Biochemist: What surface of the target does this antibody Fv cover?

Structural biologist: A mostly helical face of a putative Fis-like DNA-binding protein from Gammaproteobacteria, plus adjoining loops, where hydrophobic side chains lie among charged ones. Every structure and outcome here is computed, plausible but untested by experiment.

Biochemist: Here is the target: MKHPVTTGQESSAETQTLRDSVELAMNNYFEHLDGQDVNEVYQMVMSEVEAPLLEVVMRYTRDNQTKASQVLGLNRGTLRKKLKQYGLL

And the starting design: VH: EVQLVESGGGLIQPGGSLRLSCAASGLDLRLNQMHWVRQAPGKGLEWVSVLLPLGKTGYADSVKGRFTISRNNSKNTLYLQMNSLRAEDTAIYYCARGNSFGLNSWGQGTLVTVSS VL: DIQMTQSPSSVSASVGDRVTITCRASQGIGDYLAWYQQKPGKAPQLLIYAADFLASGVPPRFSGSGSGTDFTLTITSLQPEDFASYYCQQTYGSGHSTFGGGTKVEIK

This is the structural model for those sequences.
Amino acid sequence: MKHPVTTGQESSAETQTLRDSVELAMNNYFEHLDGQDVNEVYQMVMSEVEAPLLEVVMRYTRDNQTKASQVLGLNRGTLRKKLKQYGLL
Amino acid sequence: EVQLVESGGGLIQPGGSLRLSCAASGLDLRLNQMHWVRQAPGKGLEWVSVLLPLGKTGYADSVKGRFTISRNNSKNTLYLQMNSLRAEDTAIYYCARGNSFGLNSWGQGTLVTVSS
Amino acid sequence: DIQMTQSPSSVSASVGDRVTITCRASQGIGDYLAWYQQKPGKAPQLLIYAADFLASGVPPRFSGSGSGTDFTLTITSLQPEDFASYYCQQTYGSGHSTFGGGTKVEIK
Repeated sequence: MKHPVTTGQESSAETQTLRDSVELAMNNYFEHLDGQDVNEVYQMVMSEVEAPLLEVVMRYTRDNQTKASQVLGLNRGTLRKKLKQYGLL
Repeated sequence: EVQLVESGGGLIQPGGSLRLSCAASGLDLRLNQMHWVRQAPGKGLEWVSVLLPLGKTGYADSVKGRFTISRNNSKNTLYLQMNSLRAEDTAIYYCARGNSFGLNSWGQGTLVTVSS
Repeated sequence: DIQMTQSPSSVSASVGDRVTITCRASQGIGDYLAWYQQKPGKAPQLLIYAADFLASGVPPRFSGSGSGTDFTLTITSLQPEDFASYYCQQTYGSGHSTFGGGTKVEIK
């Protein structure tokens, strides 16, 4: 029997690092595969991190793409492509 | 250009089942939060369900246990399996792409009527 | 669930009027609040996100304000195309969401 056991703080942000959150999400993902093909996992995971990162930075910079590209360390073209991909442009 | 096209609505008796489809183009369902939202005739919007890229789901209490959201990645199509339908499930059902900013792309909706 | 209480349920107004719609969350949601416009027979369209950011193509007579629990949508000079229904939505925790009850803005 598989049984994830926690002390009742599984969803608490105060005790979770980004690393812990990714590990938990991936363990849950693999546990709930019902015969589905497992492919493109890298892209799926990176998009789950990348989307909220872009959302927060765009808010922080008041939708200023030049400033956001500087904050993120991405060129403007790369940033714009990613914003389109996630429906943020 | 993002397009979302719902289908599968119709008239069904209480207790019946329907599966709605939402065909997506211009976006990749694997990389986007997908939602179902419904609107009963003459009423407001009601959030129904979400599917996150890594497979986590959420449901409104009114449909939990009866409705199941899913997707077929190779067809880039989102589904809503609706079981044990009730008269109060009568609504236009929209699929939508969302994020923490809100639902930024919507389909045209498909009508589900649950009536004897 | 986070309950969204929207008021008023309807507003009767004339072209050029200022219209104010409010939305209150049952708990703090930061600025994770969206506004939608819906015209009869059409799908809703995103109007404002993150409480006060205009969606692409939305004219500047629309504005949003607020944070935490109390939010306001303002139309500063109502135009004929603004007669529609308006909804707030909390987008706090990714995934689960709720809408306000809606506000119908009608021609007086």

Structural biologist: Numbering is sequential along each chain. Binder residues carry VH or VL, and all others are the target's.

Biochemist: Imagine the starting design with only VL Y49R. How does its affinity compare?

Structural biologist: It is predicted to be higher, making this the running best. At this framework position, tyrosine hydrogen-bonds to Asp63. Arginine forms a salt bridge there and reaches the Leu88 backbone, while VH Ser100 gains hydrogen bonds to Arg59. Pairing opposite charges probably explains the gain.

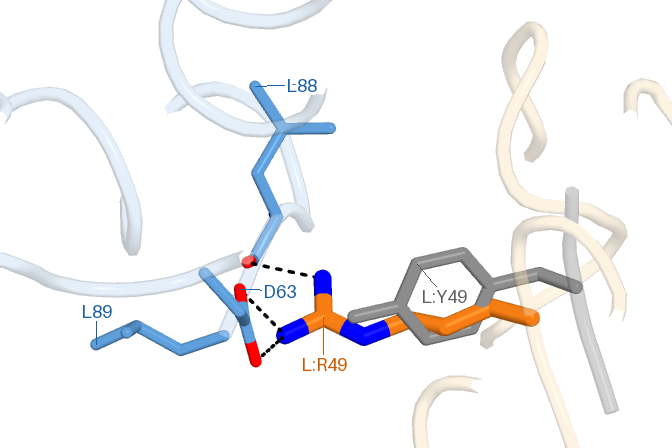
VL Y49R near Asp63 and Leu88, with the old side chain gray, the new one orange and target residues blue. These views use one predicted model apiece and draw its polar contacts as dashes; the text counts only contacts that most of the models share.

Biochemist: Would VH P53Y+F101N bind better or worse than the running best?

Structural biologist: Worse, by prediction. VH Pro53 in CDR-H2 rests against Glu48, and VH Phe101 in CDR-H3 against Glu55, Met58, Arg59 and Leu88. The variant has no reliable placement, so its contacts are unknown. Losing either the rigid proline or the broad ring could be responsible.

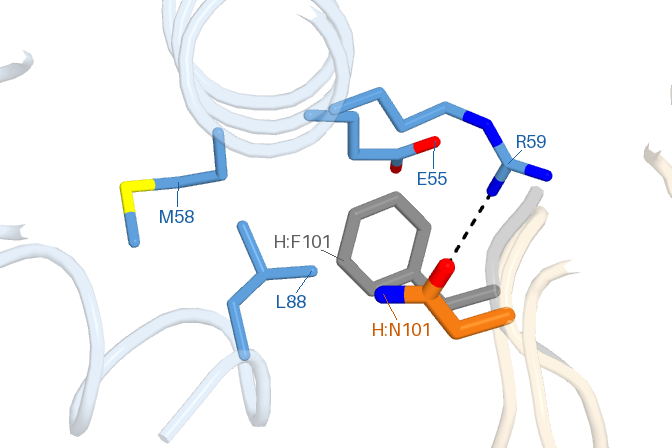
VH F101N beside Glu55, Met58, Arg59 and Leu88.

Biochemist: Is binding preserved, improved or reduced after VL G30K+F53L?

Structural biologist: Preserved in the model, so the running best stands. VL Gly30 only grazes Met1, and lysine finds no lasting partner. In CDR-L2, leucine keeps the phenylalanine's packing on Arg59 and Arg62 but loses Asp63. The binder shifts and sheds some hydrogen bonds, apparently at little net cost.

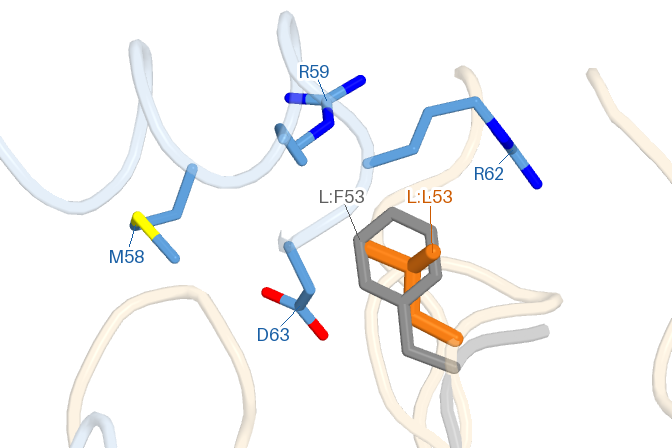
VL F53L near Arg59, Arg62 and Asp63.

Biochemist: How does affinity compare with VH P53F+R97T?

Structural biologist: The computed affinity is far lower. The changes remove the proline against Glu48 and a CDR-H3 arginine that skims Gln85, Tyr86 and Gly87, and no trustworthy complex emerges. Both trials with an aromatic at VH 53 lose, hinting at crowding, but neither isolates it.

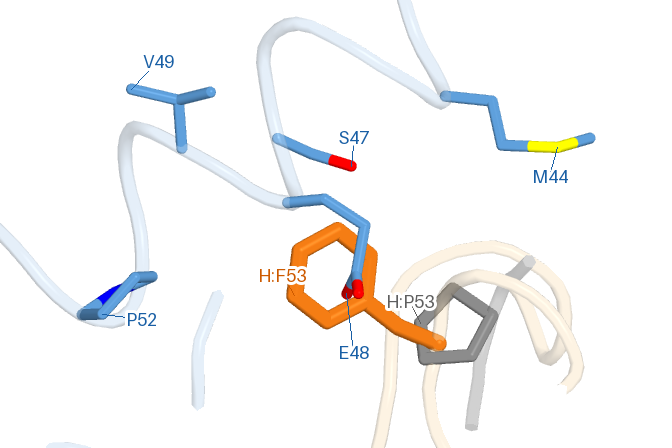
VH P53F laid onto the earlier design's pose, near Met44, Ser47 and Glu48.

Biochemist: Should I expect better or worse binding from VH L31I+F101R?

Structural biologist: Expect about the same, so neither change is kept. In CDR-H1, VH Leu31 touches Gln43, Met44 and Ser47, whereas isoleucine touches Ser47, Gln85 and Tyr86. VH Arg101 hydrogen-bonds to the Glu55 backbone, but gives up Met58 and Leu88 and brings positive charge near Arg59. The binder shifts, and gains and losses may cancel.

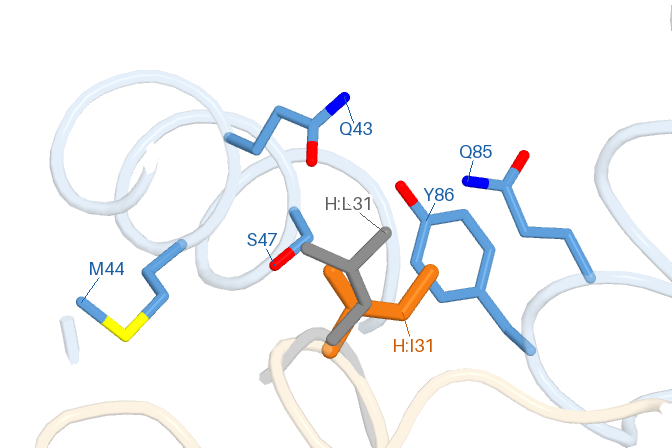
VH L31I among Gln43, Met44, Ser47, Gln85 and Tyr86.

Biochemist: What happens to binding with VL D31Y+F53E?

Structural biologist: It is predicted to fall sharply. VL Asp31 in CDR-L1 forms a salt bridge with Arg59, and VL Phe53 lies against Arg59, Arg62 and Asp63. The variant cannot be placed with confidence. Tyrosine cannot supply that charge pair, and glutamate might repel Asp63.

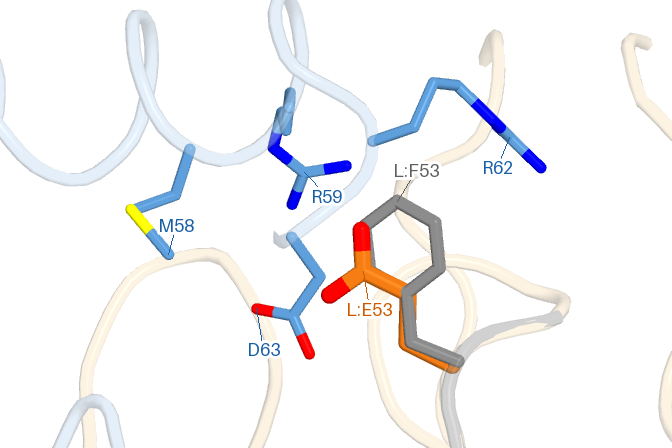
VL F53E laid onto the earlier design's pose, near Arg59, Arg62 and Asp63.

Biochemist: Suppose the only change is VH G102R. Where does affinity land?

Structural biologist: Roughly unchanged in the model, so it is set aside. The CDR-H3 glycine has no steady partner, while arginine forms a salt bridge with Glu55, hydrogen-bonds to the Gly87 backbone and leans on Leu88. But the binder shifts and VH Ser100 loses hydrogen bonds to Glu55 and Arg59, plausibly offsetting that.

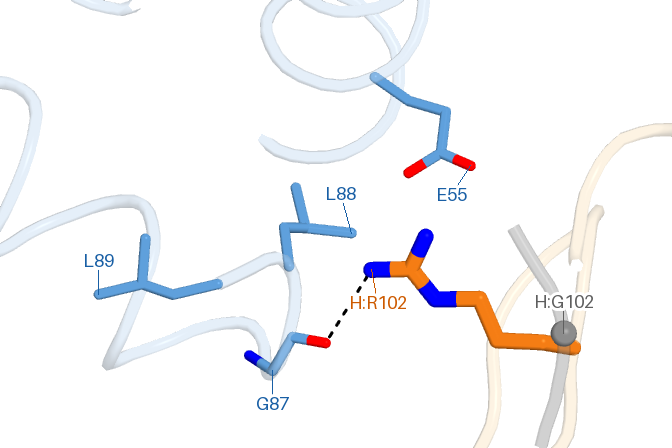
VH G102R beside Glu55, Gly87 and Leu88.

Biochemist: If I order VH R30L+L31I, do I get a better or worse binder?

Structural biologist: Better, as computed, and it becomes the running best. VH Leu30 keeps the arginine's packing on Glu40 and Met44 and adds Gln43. VH Ile31 trades Met44 for Gln85 and Tyr86. Nonpolar side chains seem to cover this patch well, though the pair must share the credit.

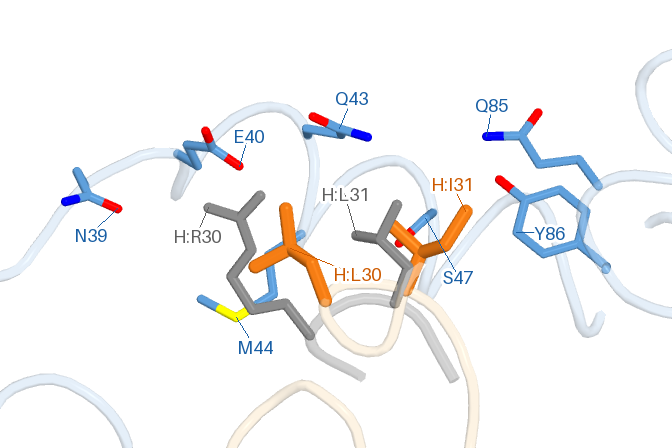
VH R30L+L31I against Glu40, Gln43, Met44, Ser47, Gln85 and Tyr86.

Biochemist: Does VH G55E+S100I with VL R49Y preserve, improve or reduce binding?

Structural biologist: It reduces predicted binding. VH Glu55, replacing a glycine without steady contacts, only brushes Tyr29 and Gln36. VH Ile100 swaps serine's hydrogen bonds to the target's Glu55 and Arg59 for packing on that glutamate, and the binder shifts. VL Tyr49 turns the Asp63 salt bridge back into a hydrogen bond, a likely cost since it undoes an earlier gain.

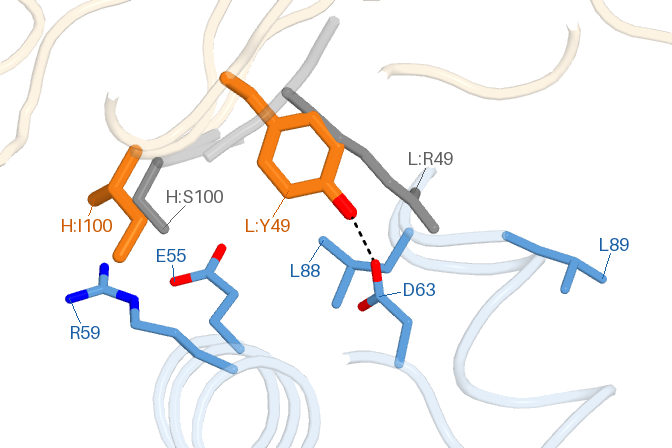
VH S100I and VL R49Y near the target's Glu55, Arg59, Asp63 and Leu88.

Biochemist: Picture the running best with VH S100I+G102R. How does affinity compare?

Structural biologist: Modelled affinity is higher, and both changes carry forward. Isoleucine gives up serine's bonds to Arg59, but packs on Pro52 and Glu55 and keeps a backbone hydrogen bond to the latter. VH Arg102 pairs with Glu55 and engages Leu88 as the binder shifts. Arginine alone was neutral earlier, so perhaps it helps once its neighbor relies on packing.

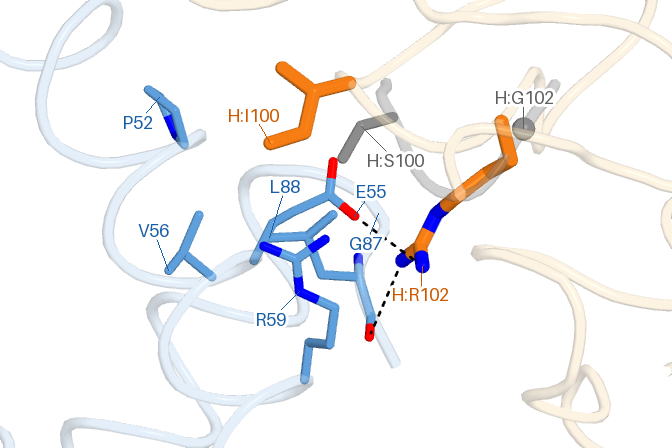
VH S100I+G102R near Pro52, Glu55, Arg59 and Leu88.

Biochemist: Is VH L52H+G55E+N99G better or worse?

Structural biologist: Better, the prediction says, giving a new running best. VH His52 grazes Glu48 just as leucine does, and VH Glu55 now rests on Tyr29. VH Gly99 loses asparagine's packing on the target's Glu55 and Leu88 and its hydrogen bond to the Tyr86 backbone. VH Arg102 loses its salt bridge but bonds to the Gly87 backbone. These contacts don't clearly explain the gain.

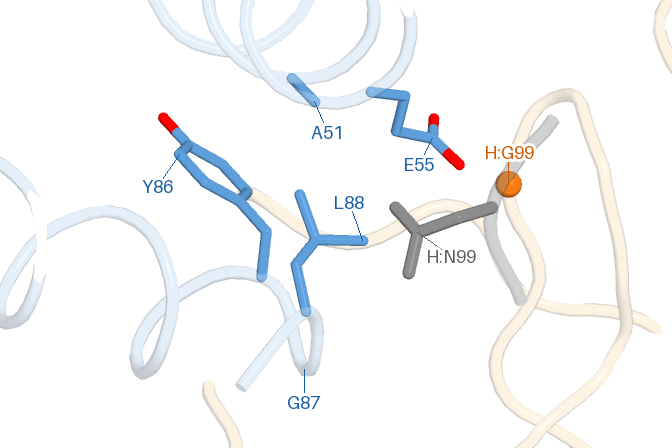
VH N99G near the target's Glu55, Tyr86, Gly87 and Leu88.

Biochemist: How does binding respond to VH I31R+E55T with VL R49S?

Structural biologist: It is greatly reduced in the model. VH Arg31 hydrogen-bonds to Gln43 but abandons Gln85 and Tyr86, VH Thr55 hardly reaches Tyr29, and VL Ser49 loses Asp63. VH Arg102 regains its salt bridge, which apparently cannot offset losses spread so widely.

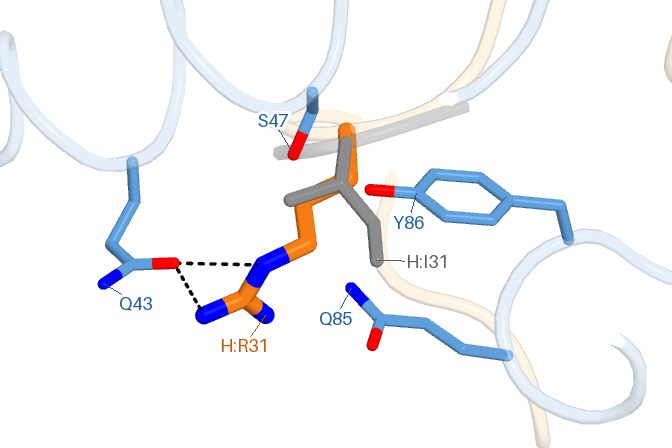
VH I31R near Gln43, Ser47, Gln85 and Tyr86.

Biochemist: What affinity would a version with VL Y32R+R49L have?

Structural biologist: Lower, by prediction. VL Tyr32 skims Arg59, but neither new side chain holds a contact, and VL Phe53 slips off Arg59. Losing the Asp63 salt bridge is again a suspect, although arginine near Arg59 could also hurt.

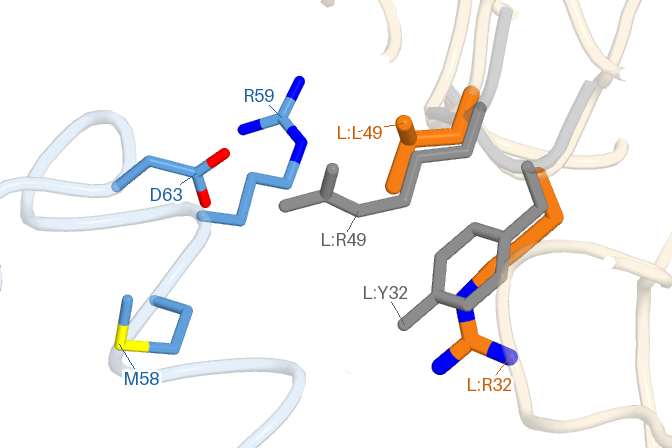
VL Y32R+R49L near Met58, Arg59 and Asp63.

Biochemist: Would I do better or worse ordering VH I31L with VL A50L+F53P?

Structural biologist: Predicted binding is far worse, with no dependable arrangement of the complex. The changes replace VH Ile31 against Ser47, Gln85 and Tyr86, enlarge VL Ala50 beside Arg59, and remove the VL Phe53 ring. Earlier designs tolerate VH Leu31, so I suspect a distorted CDR-L2.

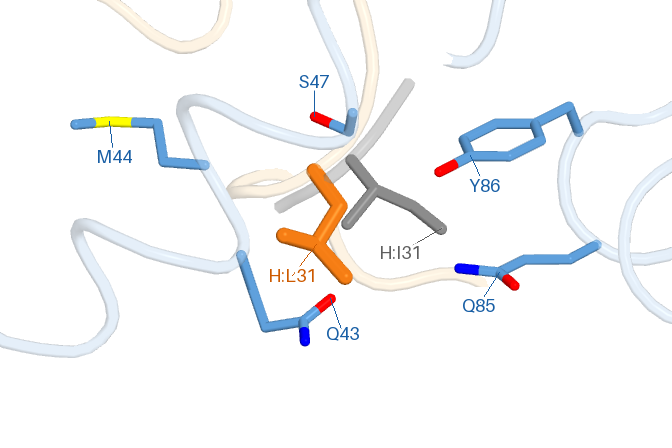
VH I31L near Ser47, Gln85 and Tyr86.

Biochemist: Is binding preserved, improved or reduced by VH N104Y with VL D31E?

Structural biologist: Much reduced, as computed. VH Asn104 hydrogen-bonds to the Gly87 backbone, while tyrosine packs there and bonds to the Tyr86 backbone instead. VL Glu31 keeps the Arg59 salt bridge but loses aspartate's packing. The longer side chains may force the accompanying shift, which takes VH Ile31 off Gln85 and Tyr86 and puts VH Asp28 near the like-charged Glu40.

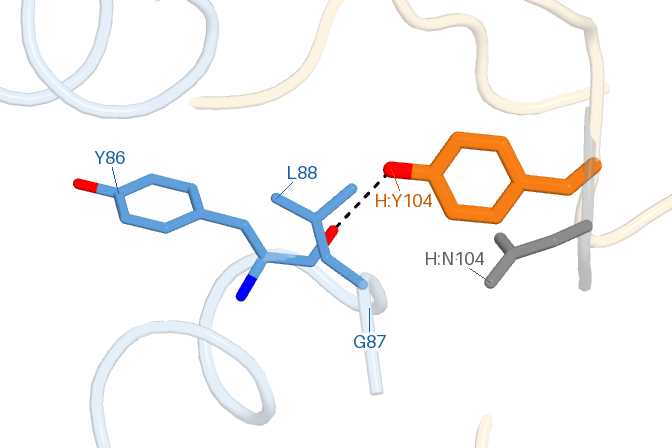
VH N104Y beside Tyr86, Gly87 and Leu88.

Biochemist: Which design is best overall?

Structural biologist: The one carrying VL Y49R and VH R30L+L31I+L52H+G55E+N99G+S100I+G102R. It is predicted to bind far better than the start, with a confidently modelled interface.

Its sequence is: VH: EVQLVESGGGLIQPGGSLRLSCAASGLDLLINQMHWVRQAPGKGLEWVSVLHPLEKTGYADSVKGRFTISRNNSKNTLYLQMNSLRAEDTAIYYCARGGIFRLNSWGQGTLVTVSS VL: DIQMTQSPSSVSASVGDRVTITCRASQGIGDYLAWYQQKPGKAPQLLIRAADFLASGVPPRFSGSGSGTDFTLTITSLQPEDFASYYCQQTYGSGHSTFGGGTKVEIK

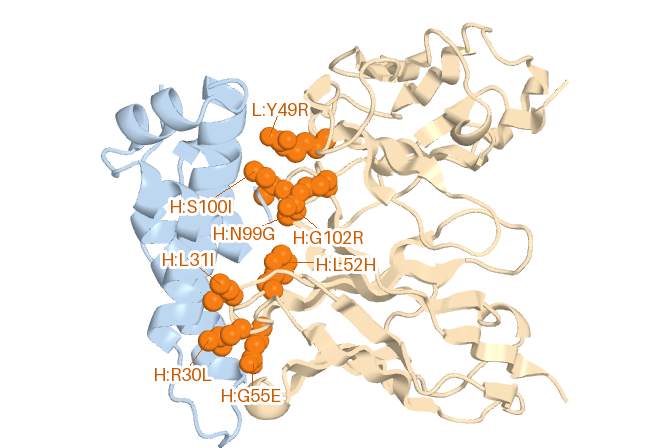
The final complex, with the target pale blue, the binder pale orange and side chains that differ from the start as orange spheres.

Biochemist: So what does this target want from a binder?

Structural biologist: The predictions favor nonpolar packing from VH: Leu30 over Met44, Ile31 toward Gln85 and Tyr86, Pro53 against Glu48, Leu54 around Tyr29 and Val45, and Ile100 on Pro52. VH Phe101 covers the target's Glu55 and Arg59, while VH Arg102 and Asn104 offer hydrogen bonds to the Gly87 backbone.

From VL they favor matched charges: Arg49, the best-isolated gain, against Asp63, Asp31 against Arg59, and Asp52 against Arg62. VL 53 suits a hydrophobic side chain, phenylalanine or perhaps leucine.

They argue against losing the charge at VL 49, aromatics at VH 53, glutamate or proline at VL 53, and lengthening VH 104 and VL 31 together, though each of those trials involves several changes. They also suggest that an extra salt bridge is worth little if it displaces neighboring contacts.